# Fitting a minibinder to an outer membrane protein chaperone

The surface we are covering belongs to an outer membrane protein chaperone from Pseudomonadota. It takes in several helices, with both hydrophobic and charged side chains, and a short strand flanked by loops. Our binder has 65 residues, folded into three helices, a short strand and connecting loops.

Target sequence: MAAQKKLEREFAARQQDLQKLAKQARDLQSQLDKDGVTMSDSERKNKERELGNHSRELQRKEREFREDLNLRRNEELGQIQERARKTIQDIARSEKFDLIVEQAVFVDSKIDITDRVMKALGGK

Starting binder sequence: MSEKEELKASARMATFGMTPEEAEETYAKVPKGIVVPNPGSKSGFKKVALVDEKKFARLLYDLAQ

Computed backbone of the complex, before any changes:
Amino acid sequence: MAAQKKLEREFAARQQDLQKLAKQARDLQSQLDKDGVTMSDSERKNKERELGNHSRELQRKEREFREDLNLRRNEELGQIQERARKTIQDIARSEKFDLIVEQAVFVDSKIDITDRVMKALGGK
Amino acid sequence: MSEKEELKASARMATFGMTPEEAEETYAKVPKGIVVPNPGSKSGFKKVALVDEKKFARLLYDLAQ
Repeated sequence: MAAQKKLEREFAARQQDLQKLAKQARDLQSQLDKDGVTMSDSERKNKERELGNHSRELQRKEREFREDLNLRRNEELGQIQERARKTIQDIARSEKFDLIVEQAVFVDSKIDITDRVMKALGGK
Repeated sequence: MSEKEELKASARMATFGMTPEEAEETYAKVPKGIVVPNPGSKSGFKKVALVDEKKFARLLYDLAQ
């Protein structure tokens, strides 16, 4: 199995775990709102501490997830960009293009080879 | 795993959790490439092409779906 597909599943699982942790924090807050009037001061303060600890852990895990995801997304994009660069250079040499540009104010659509480059990469 | 399937998996990871607009904004960039004439050209830039960076980013996002 390709390493990228395994990583995608791992990030999807981490995202689900974060959603689960976020739900648990909301449920703890709801219990405090619902039952706080009937709790002893000791019970209420313990629940508030538990929620605070849970929230800090959730924030830490959310930051770690975002940092890891950004790093991996940039690595994958860099590999795709390098393959695209090589593919474009191969097309330019074999078809004798003098110039291939990446931005223009206007071009005739017949000189747009974007779909051809994507197909050569194995996309479409 | 084929090159096509590897590209699709990489695209899914590269665009994970993004909207199409976020992918376009994040991955369409001003070109930093060097204009290199084809060695066989004798009259300057007669044969030119465009690889549209915004279109490329959208195609990559579409592949990931």

Every structure we discuss, and every gain, loss or neutral effect, is a computational estimate rather than a measurement.

At the outset, the binder's first helix and the following loop lie across target residues including Phe11, Leu69 and Glu76. Its strand pairs with the target's Leu99 to Val101, and its third helix rests near the target's Met118. A script chooses the mutations, always in the binder, and each variant is built from and compared with the best design so far.

## Variant 1

We begin with p.Lys4Ser + p.Phe45Trp + p.Lys47Pro, which is predicted to bind worse. No reliable pose emerges, so we have only the old contacts to reason from. Binder Lys4 touches target Gly122, and binder Phe45 lies on target Asp98 and Leu99. Binder Lys47, just before the strand, forms backbone hydrogen bonds with target Asp98. Proline has no amide hydrogen to donate, so it may disturb that pairing.

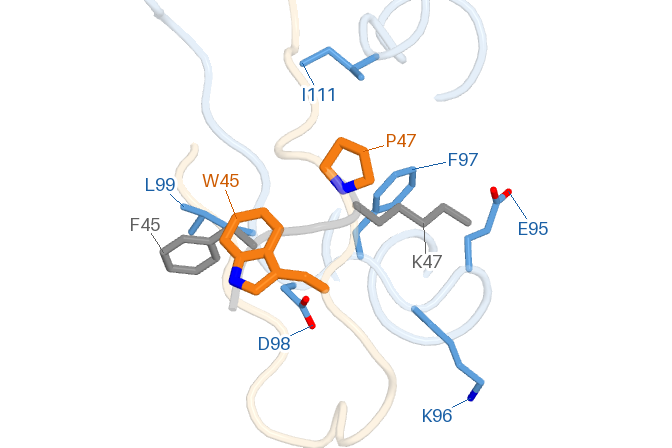
The p.Lys47Pro and p.Phe45Trp sites near target Glu95, Phe97, Asp98 and Leu99, with old side chains gray, new ones orange and target residues blue. These views use one predicted model apiece and draw its polar contacts as dashes; the text counts only contacts that most of the models share.

## Variant 2

With p.Met13Tyr + p.Phe45Lys + p.Leu59Ile, predicted binding is greatly reduced. Again, the binder cannot be placed with confidence. Its Met13, in the first helix, sits among target Leu7, Glu8, Phe11, Arg72 and Glu76, where flexible methionine may fit more easily than a rigid ring. The variant also removes the binder's aromatic contact with target Leu99 and reshapes a side chain facing target Met118, so the cause stays open.

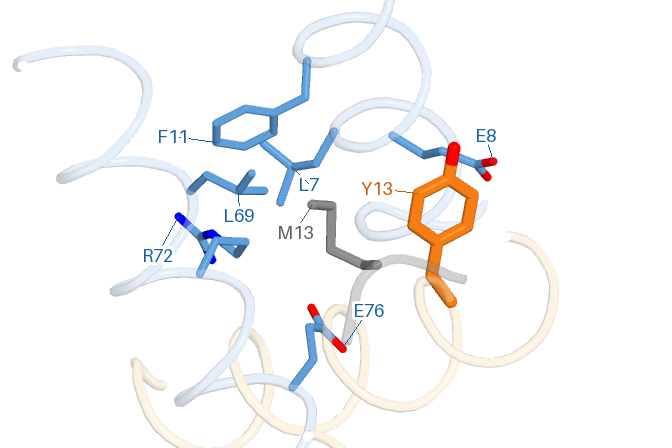
The p.Met13Tyr site among target Leu7, Glu8, Phe11, Arg72 and Glu76, with the variant laid onto the earlier design's pose.

## Variant 3

The combination p.Leu7Met + p.Thr15Asp + p.Lys46Ala is predicted to be highly damaging. Its pose is uncertain. In the starting binder, Leu7 covers target Ile80 and Leu121, Thr15 has no consistent partner, and Lys46 bonds to target Asp98 through its backbone. The mutations make the binder more negative against a partly acidic surface, which may matter, but the old contacts do not explain so large a loss.

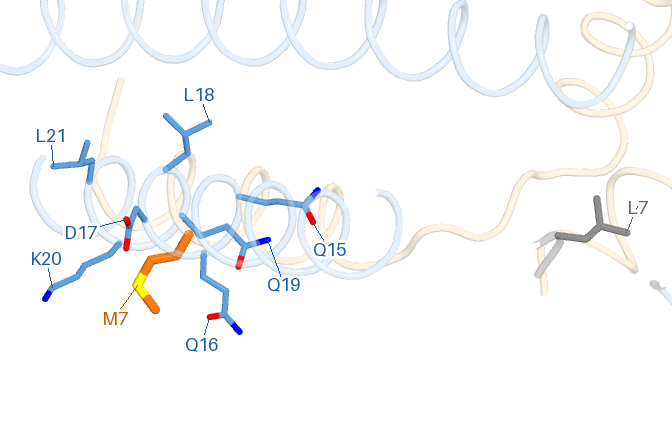
The p.Leu7Met site, shown with target Gln15 through Leu21 and the variant laid onto the earlier design's pose.

## Variant 4

Next, p.Met1Leu + p.Met13Trp + p.Ala49Phe is predicted to impair binding. There is no dependable pose to inspect. Binder Met1 touches only target Ala2, but the other sites are more enclosed: Met13 nestles against the target's helices, and Ala49, on the binder's strand, faces target Phe97 and Ile113. A large ring could crowd either site. We still hold the starting design.

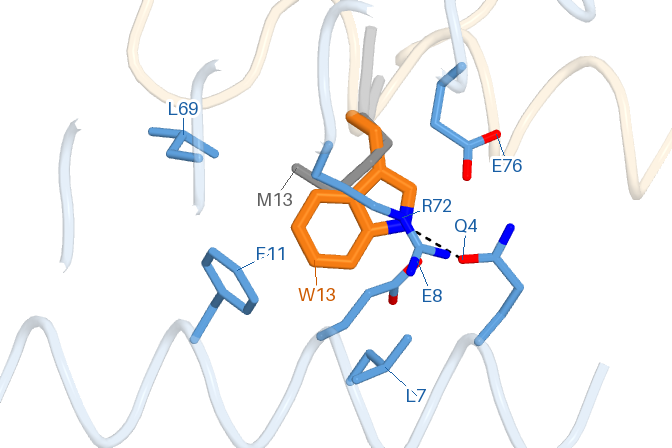
The p.Met13Trp site among target Leu7, Glu8, Phe11, Arg72 and Glu76.

## Variant 5

The variant p.Lys29Gln + p.Pro31Leu + p.Leu50Ile is predicted to bind far better. Binder positions 29 and 31, in the second helix, previously have no steady partners. Now the backbone of Gln29 bonds to target Gln81, and Leu31 grazes target Ala84, Ile88 and Glu102. On the binder's strand, Ile50 keeps leucine's contacts, including target Val101 and Val107, and adds packing against Ala104 and Ile111.

The second helix also engages differently: binder Thr26 replaces Tyr27 against target Leu77, and binder Val30 reaches target Ile80. Removing a proline may let this helix settle, and β-branched isoleucine suits a strand, though we cannot divide the credit. All three mutations are carried forward.

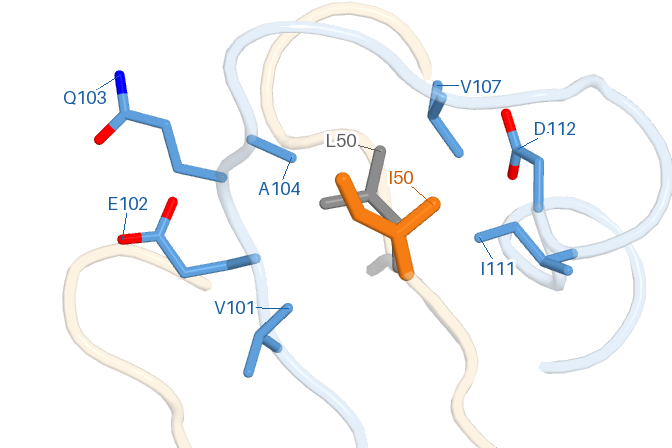
The p.Leu50Ile site beside target Val101, Ala104, Val107 and Ile111.

## Variant 6

On this new background, p.Ala14Thr + p.Val36Leu + p.Leu60Phe is a poorer predicted binder. Binder Thr14 keeps target Leu77 but loses Glu76. In the binder's long loop, Leu36 still touches target Ile88 and Gln89, yet lacks valine's backbone hydrogen bond with target Ile100. Binder Phe60 adds target Ile80 to its Met118 contact, but that extra packing apparently does not make up for the losses.

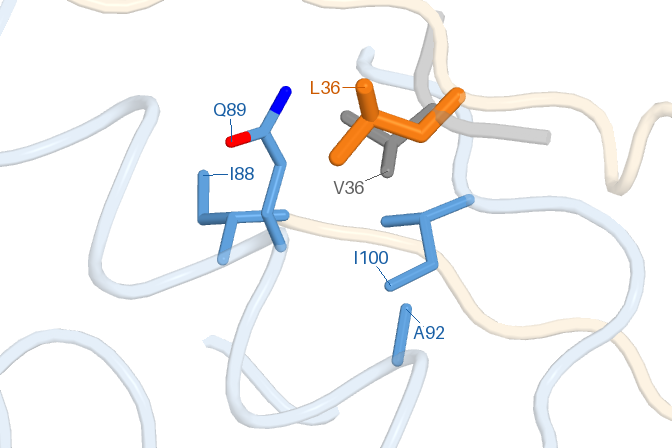
The p.Val36Leu site near target Ile88, Gln89 and Ile100.

## Variant 7

The set p.Ile34Val + p.Phe45Asp + p.Ala49Ser is predicted to be tolerated, with little change either way. Binder Val34 loses target Ile88 but keeps its backbone bond to target Glu102. Binder Asp45 gives up target Leu99 and only brushes Asp98, suggesting that this loop's aromatic ring is dispensable. Binder Ser49, nearly as small as alanine, preserves both the strand pairing and the fit against target Phe97 and Ile113. We stay with variant 5.

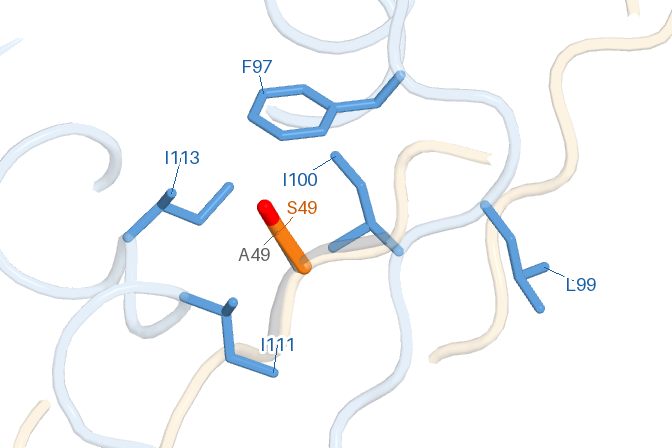
The p.Ala49Ser site beside target Phe97, Leu99 and Ile113.

## Variant 8

For p.Ser41Val + p.Gly44Arg + p.Ile50Lys, predicted binding is reduced. In the binder's loop, Val41 cannot make serine's hydrogen bond to target Asp98, and Arg44 finds no lasting partner. Binder Lys50 keeps its backbone bonds, but its packing shrinks to target Val101 and Val107. A charged side chain probably makes a poor substitute for isoleucine in this partly hydrophobic groove.

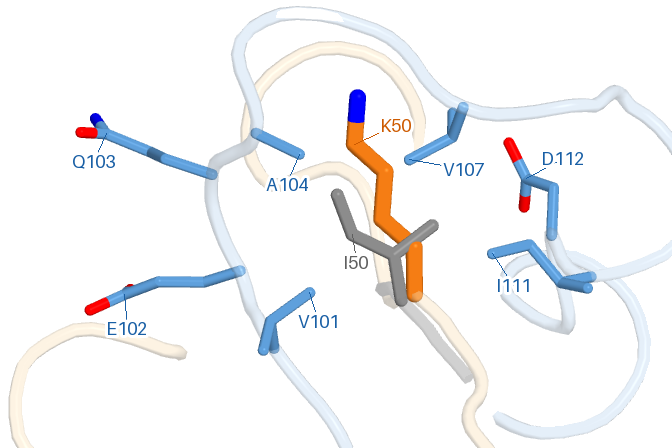
The p.Ile50Lys site among target Val101, Val107, Ile111 and Asp112.

## Variant 9

Now p.Ala14Pro + p.Leu31Phe + p.Leu63Val is predicted to bind much worse. The local contacts hardly explain it: binder Pro14 keeps target Glu76 and Leu77, binder Val63 keeps target Met118, and binder Phe31 gains firmer contact with target Ala84, Ile88 and Val117. Proline may strain the first helix, however, and nearby binder Ser10 loses its hydrogen bond to target Glu76.

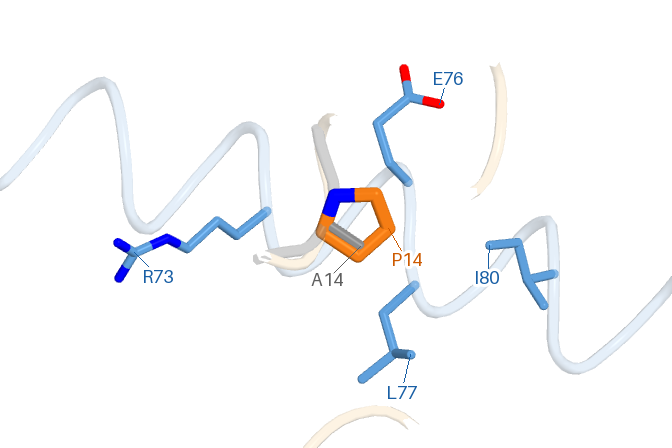
The p.Ala14Pro site facing target Glu76, Leu77 and Ile80.

## Variant 10

The mutations p.Lys4Asn + p.Leu7Gln + p.Phe16Glu are predicted to impair binding severely. Binder Phe16, just past the first helix, covers target Glu8, Phe11, Ala12 and Leu69. Glutamate retains only the Leu69 packing and brings a negative charge close to target Glu8, a likely penalty. Binder Gln7 gains a hydrogen bond to target Arg83 but leaves Ile80, while binder Asn4 holds target Gly122 by backbone bonding alone.

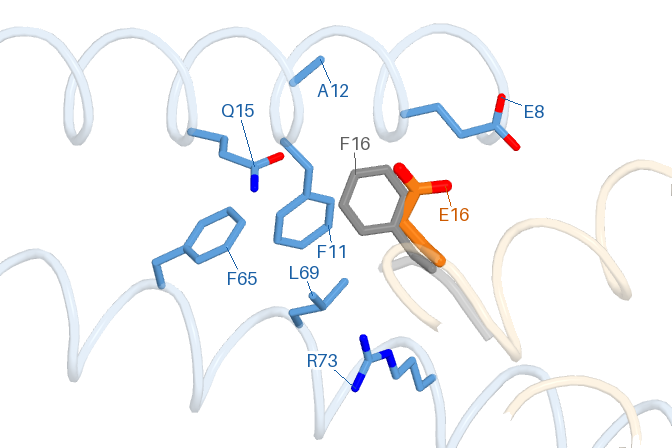
The p.Phe16Glu site near target Glu8, Phe11, Ala12 and Leu69.

## Variant 11

The combination p.Ala11Leu + p.Ile34Phe + p.Pro37Ile is predicted to be advantageous. In the binder's first helix, Leu11 rests against target Ile80, which alanine scarcely reaches. Binder Phe34 gives up its backbone bond to target Glu102 but extends from target Ile88 onto Arg85 and Gln89. Binder Ile37, like the proline before it, only skims target Asp98 and Leu99.

Broader hydrophobic coverage is a plausible explanation, especially as binder Leu31 now settles on target Ile88, although binder Leu7 loses target Ile80 and Arg83. We keep all three mutations, and this becomes the best design so far.

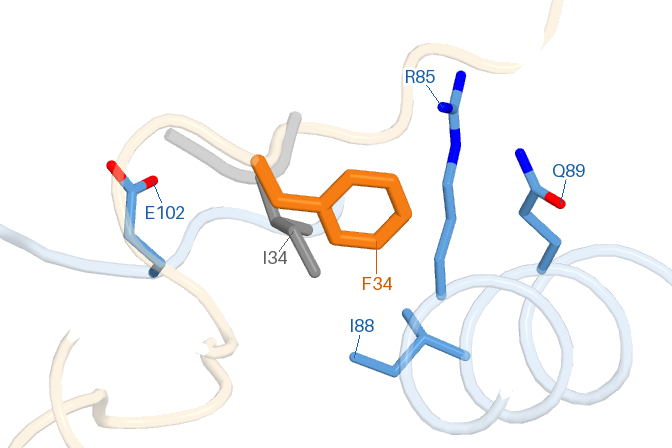
The p.Ile34Phe site beside target Arg85, Ile88, Gln89 and Glu102.

## Variant 12

From there, p.Glu3Gln + p.Phe16Ser + p.Leu59Thr is predicted to bind worse. Binder Gln3 and Thr59 keep their predecessors' partners. Binder Ser16 retains the backbone bond to target Arg73 but loses all the ring's packing, and binder Arg12 loses its salt bridge with target Glu8. Uncovering the patch around target Phe11 seems the likeliest cost.

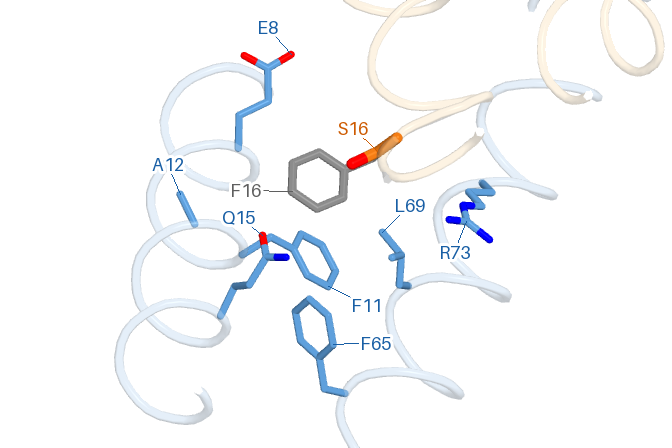
The p.Phe16Ser site near target Glu8, Phe11, Leu69 and Arg73.

## Variant 13

The variant p.Leu7Phe + p.Arg12Phe + p.Asp52Ser is a far poorer predicted binder. Its placement is unreliable. Phenylalanine cannot replace binder Arg12's salt bridge with target Glu8, and at binder position 7 it may crowd target Leu121. Serine removes the like-charge pairing of binder Asp52 with target Asp112, but any relief is evidently outweighed.

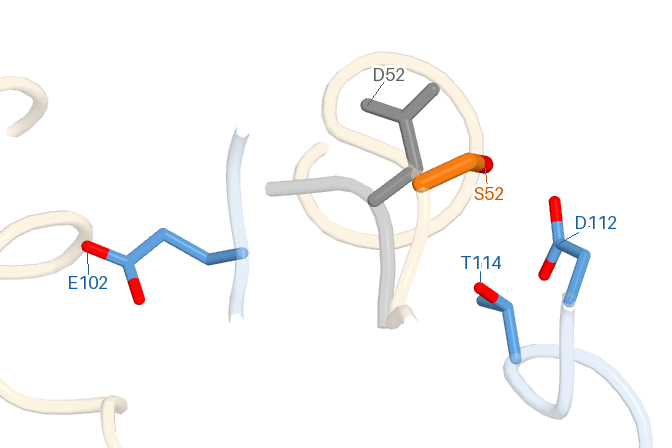
The p.Asp52Ser site near target Glu102, Asp112 and Thr114.

## Variant 14

With p.Leu11Asp + p.Gln29Val + p.Phe34Met, predicted binding is sharply reduced. Binder Asp11 hardly reaches target Ile80, and its charge is ill suited to that hydrophobic neighbor. Binder Met34 keeps target Arg85 but lets go of Ile88 and Gln89. The backbone bond to target Gln81 passes from binder position 29 to Val30. Together, these changes suggest that covering the target's two isoleucines matters.

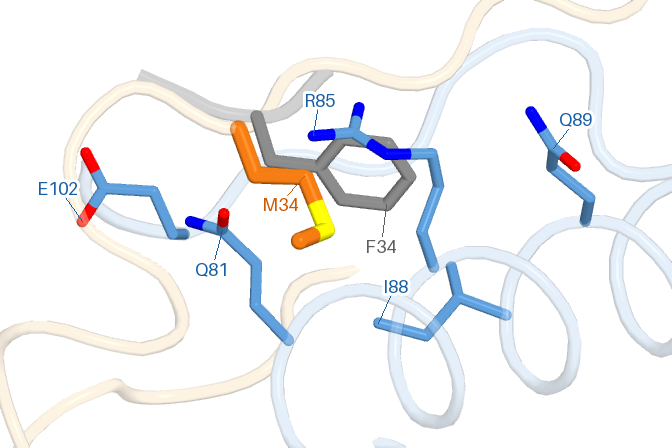
The p.Phe34Met site beside target Arg85, Ile88 and Gln89.

## Variant 15

The set p.Leu11Met + p.Phe16Gln + p.Asp52Gly is predicted to be very damaging. Binder Met11 still covers target Ile80. Binder Gln16 bonds to the backbone of target Glu8 but abandons Phe11, Ala12 and Leu69, probably a poor trade. Binder Gly52 keeps the backbone bond to target Thr114, though its flexibility may loosen the start of the third helix.

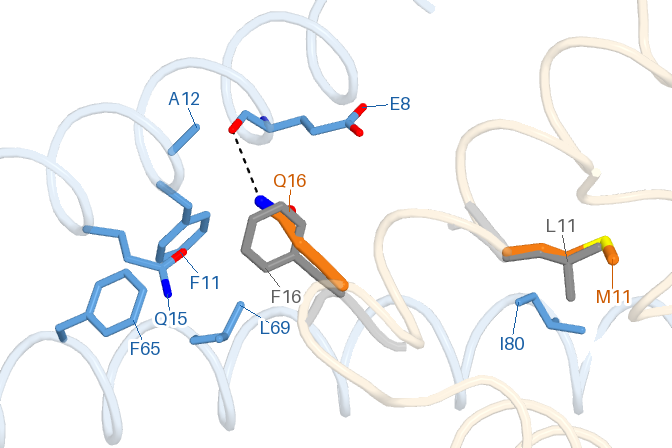
The p.Phe16Gln and p.Leu11Met sites, with target Glu8, Phe11, Leu69 and Ile80.

## Variant 16

Next, p.Gly33Pro + p.Lys46Arg + p.Asp52Ile is predicted to impair binding. Binder Pro33 loses glycine's backbone bond to target Glu102, and its neighbors Leu31 and Phe34 slip off target Ile88 and Gln89, respectively. Binder Arg46 keeps its bond to target Asp98, while binder Ile52 now lies against target Asp112. Proline may distort the loop, and Asp52 may help cap the third helix despite its acidic neighbor.

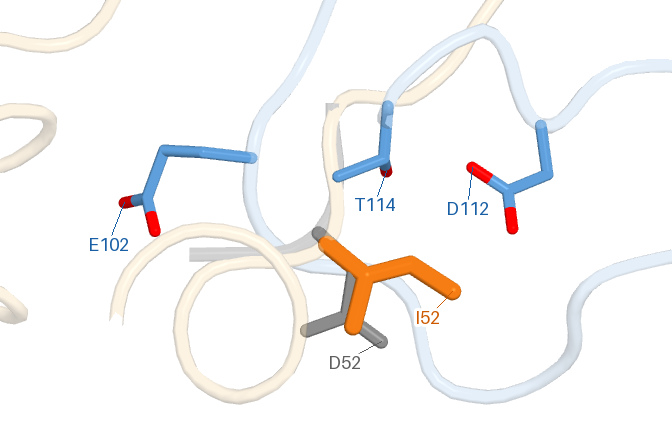
The p.Asp52Ile site near target Glu102, Asp112 and Thr114.

## Variant 17

The variant p.Lys4Val + p.Met13Phe + p.Ile50Asp is predicted to bind far worse. Binder Val4 adds packing on target Gly122. Binder Phe13 keeps all of methionine's partners, so a ring can fit there, although binder Arg12 loses its salt bridge. Binder Asp50 retains its backbone bonds but packs only against target Val107. As with lysine, a charge seems unsuited to this groove, particularly near target Glu102 and Asp112.

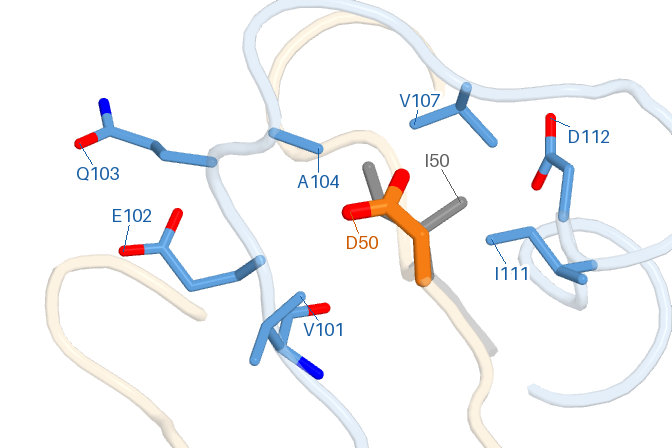
The p.Ile50Asp site among target Val101, Glu102, Val107 and Asp112.

## Variant 18

For p.Phe16Leu + p.Val35Ile + p.Leu60Val, predicted binding is reduced. Binder Leu16 keeps target Glu8, Phe11 and Leu69 but no longer reaches Ala12. Binder Ile35 meets target Leu99 and Val101 more firmly than valine does, and binder Val60 stays on target Met118. The contact changes are modest, but they hint that position 16 needs size as well as hydrophobicity.

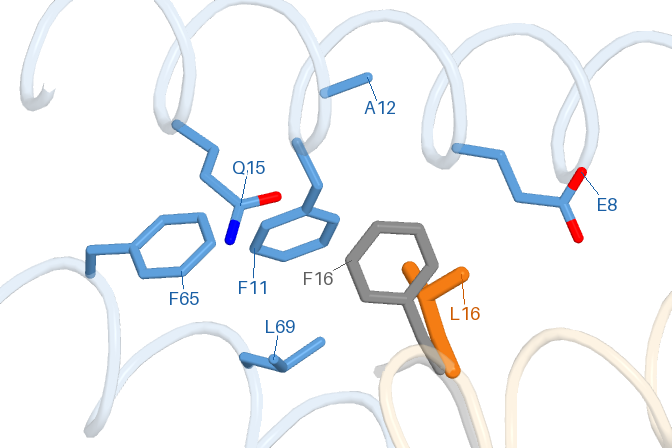
The p.Phe16Leu site near target Glu8, Phe11, Ala12 and Leu69.

## Variant 19

The combination p.Leu7His + p.Phe16Ile + p.Val35Ile is a poorer predicted binder. Binder His7 keeps target Leu121 and adds a hydrogen bond to Arg83, and binder Ile35 touches target Val101. Binder Ile16, however, misses both Phe11 and Ala12 of the target, perhaps because it lacks the ring's reach. The binder's N-terminus also loses contacts with target Ala2, Gly122 and Gly123.

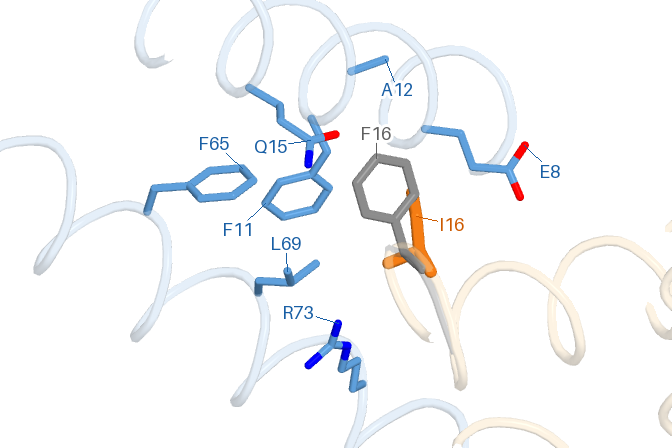
The p.Phe16Ile site near target Glu8, Phe11, Ala12 and Leu69.

## What this target wants

The best design overall is variant 11, carrying p.Ala11Leu + p.Lys29Gln + p.Pro31Leu + p.Ile34Phe + p.Pro37Ile + p.Leu50Ile. It is predicted to bind far better than the starting design, and its interface is modelled with confidence.

Final binder sequence: MSEKEELKASLRMATFGMTPEEAEETYAQVLKGFVVINPGSKSGFKKVAIVDEKKFARLLYDLAQ

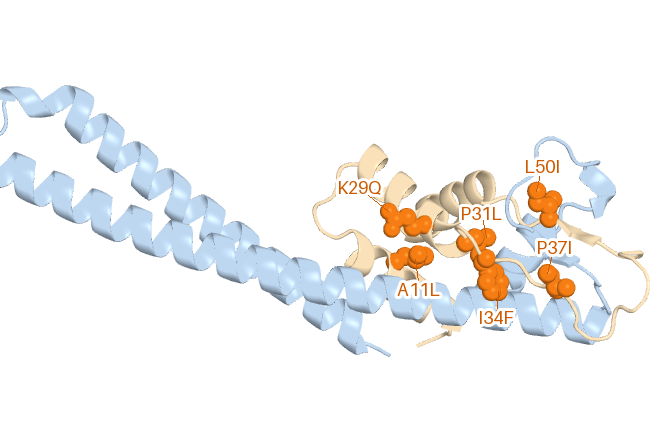
The whole final complex, with the target pale blue, the binder pale orange and side chains that differ from the start as orange spheres.

Because mutations always come in groups, our lessons about single positions are inferences. The predictions favor hydrophobic coverage of the target's helices: binder Phe16 over target Phe11 and Leu69, binder Leu11 on target Ile80, and binder Leu31 and Phe34 around target Ile88. Every variant replacing Phe16 is predicted to bind worse. Binder Met13 and the salt bridge from binder Arg12 to target Glu8 support the first helix, while binder Phe56 and the leucines of the third helix cover target Met118.

Along the target's strand, the predictions favor intact backbone pairing, a small residue at binder position 49 and isoleucine at 50, with more freedom at 45. They disfavor charges at binder positions 11, 16 and 50, and new prolines at 14, 33 and 47. Replacing binder Asp52 brings no predicted gain in the combinations tried. Above all, they favor keeping the hydrophobic patches covered over trading that coverage for an extra hydrogen bond.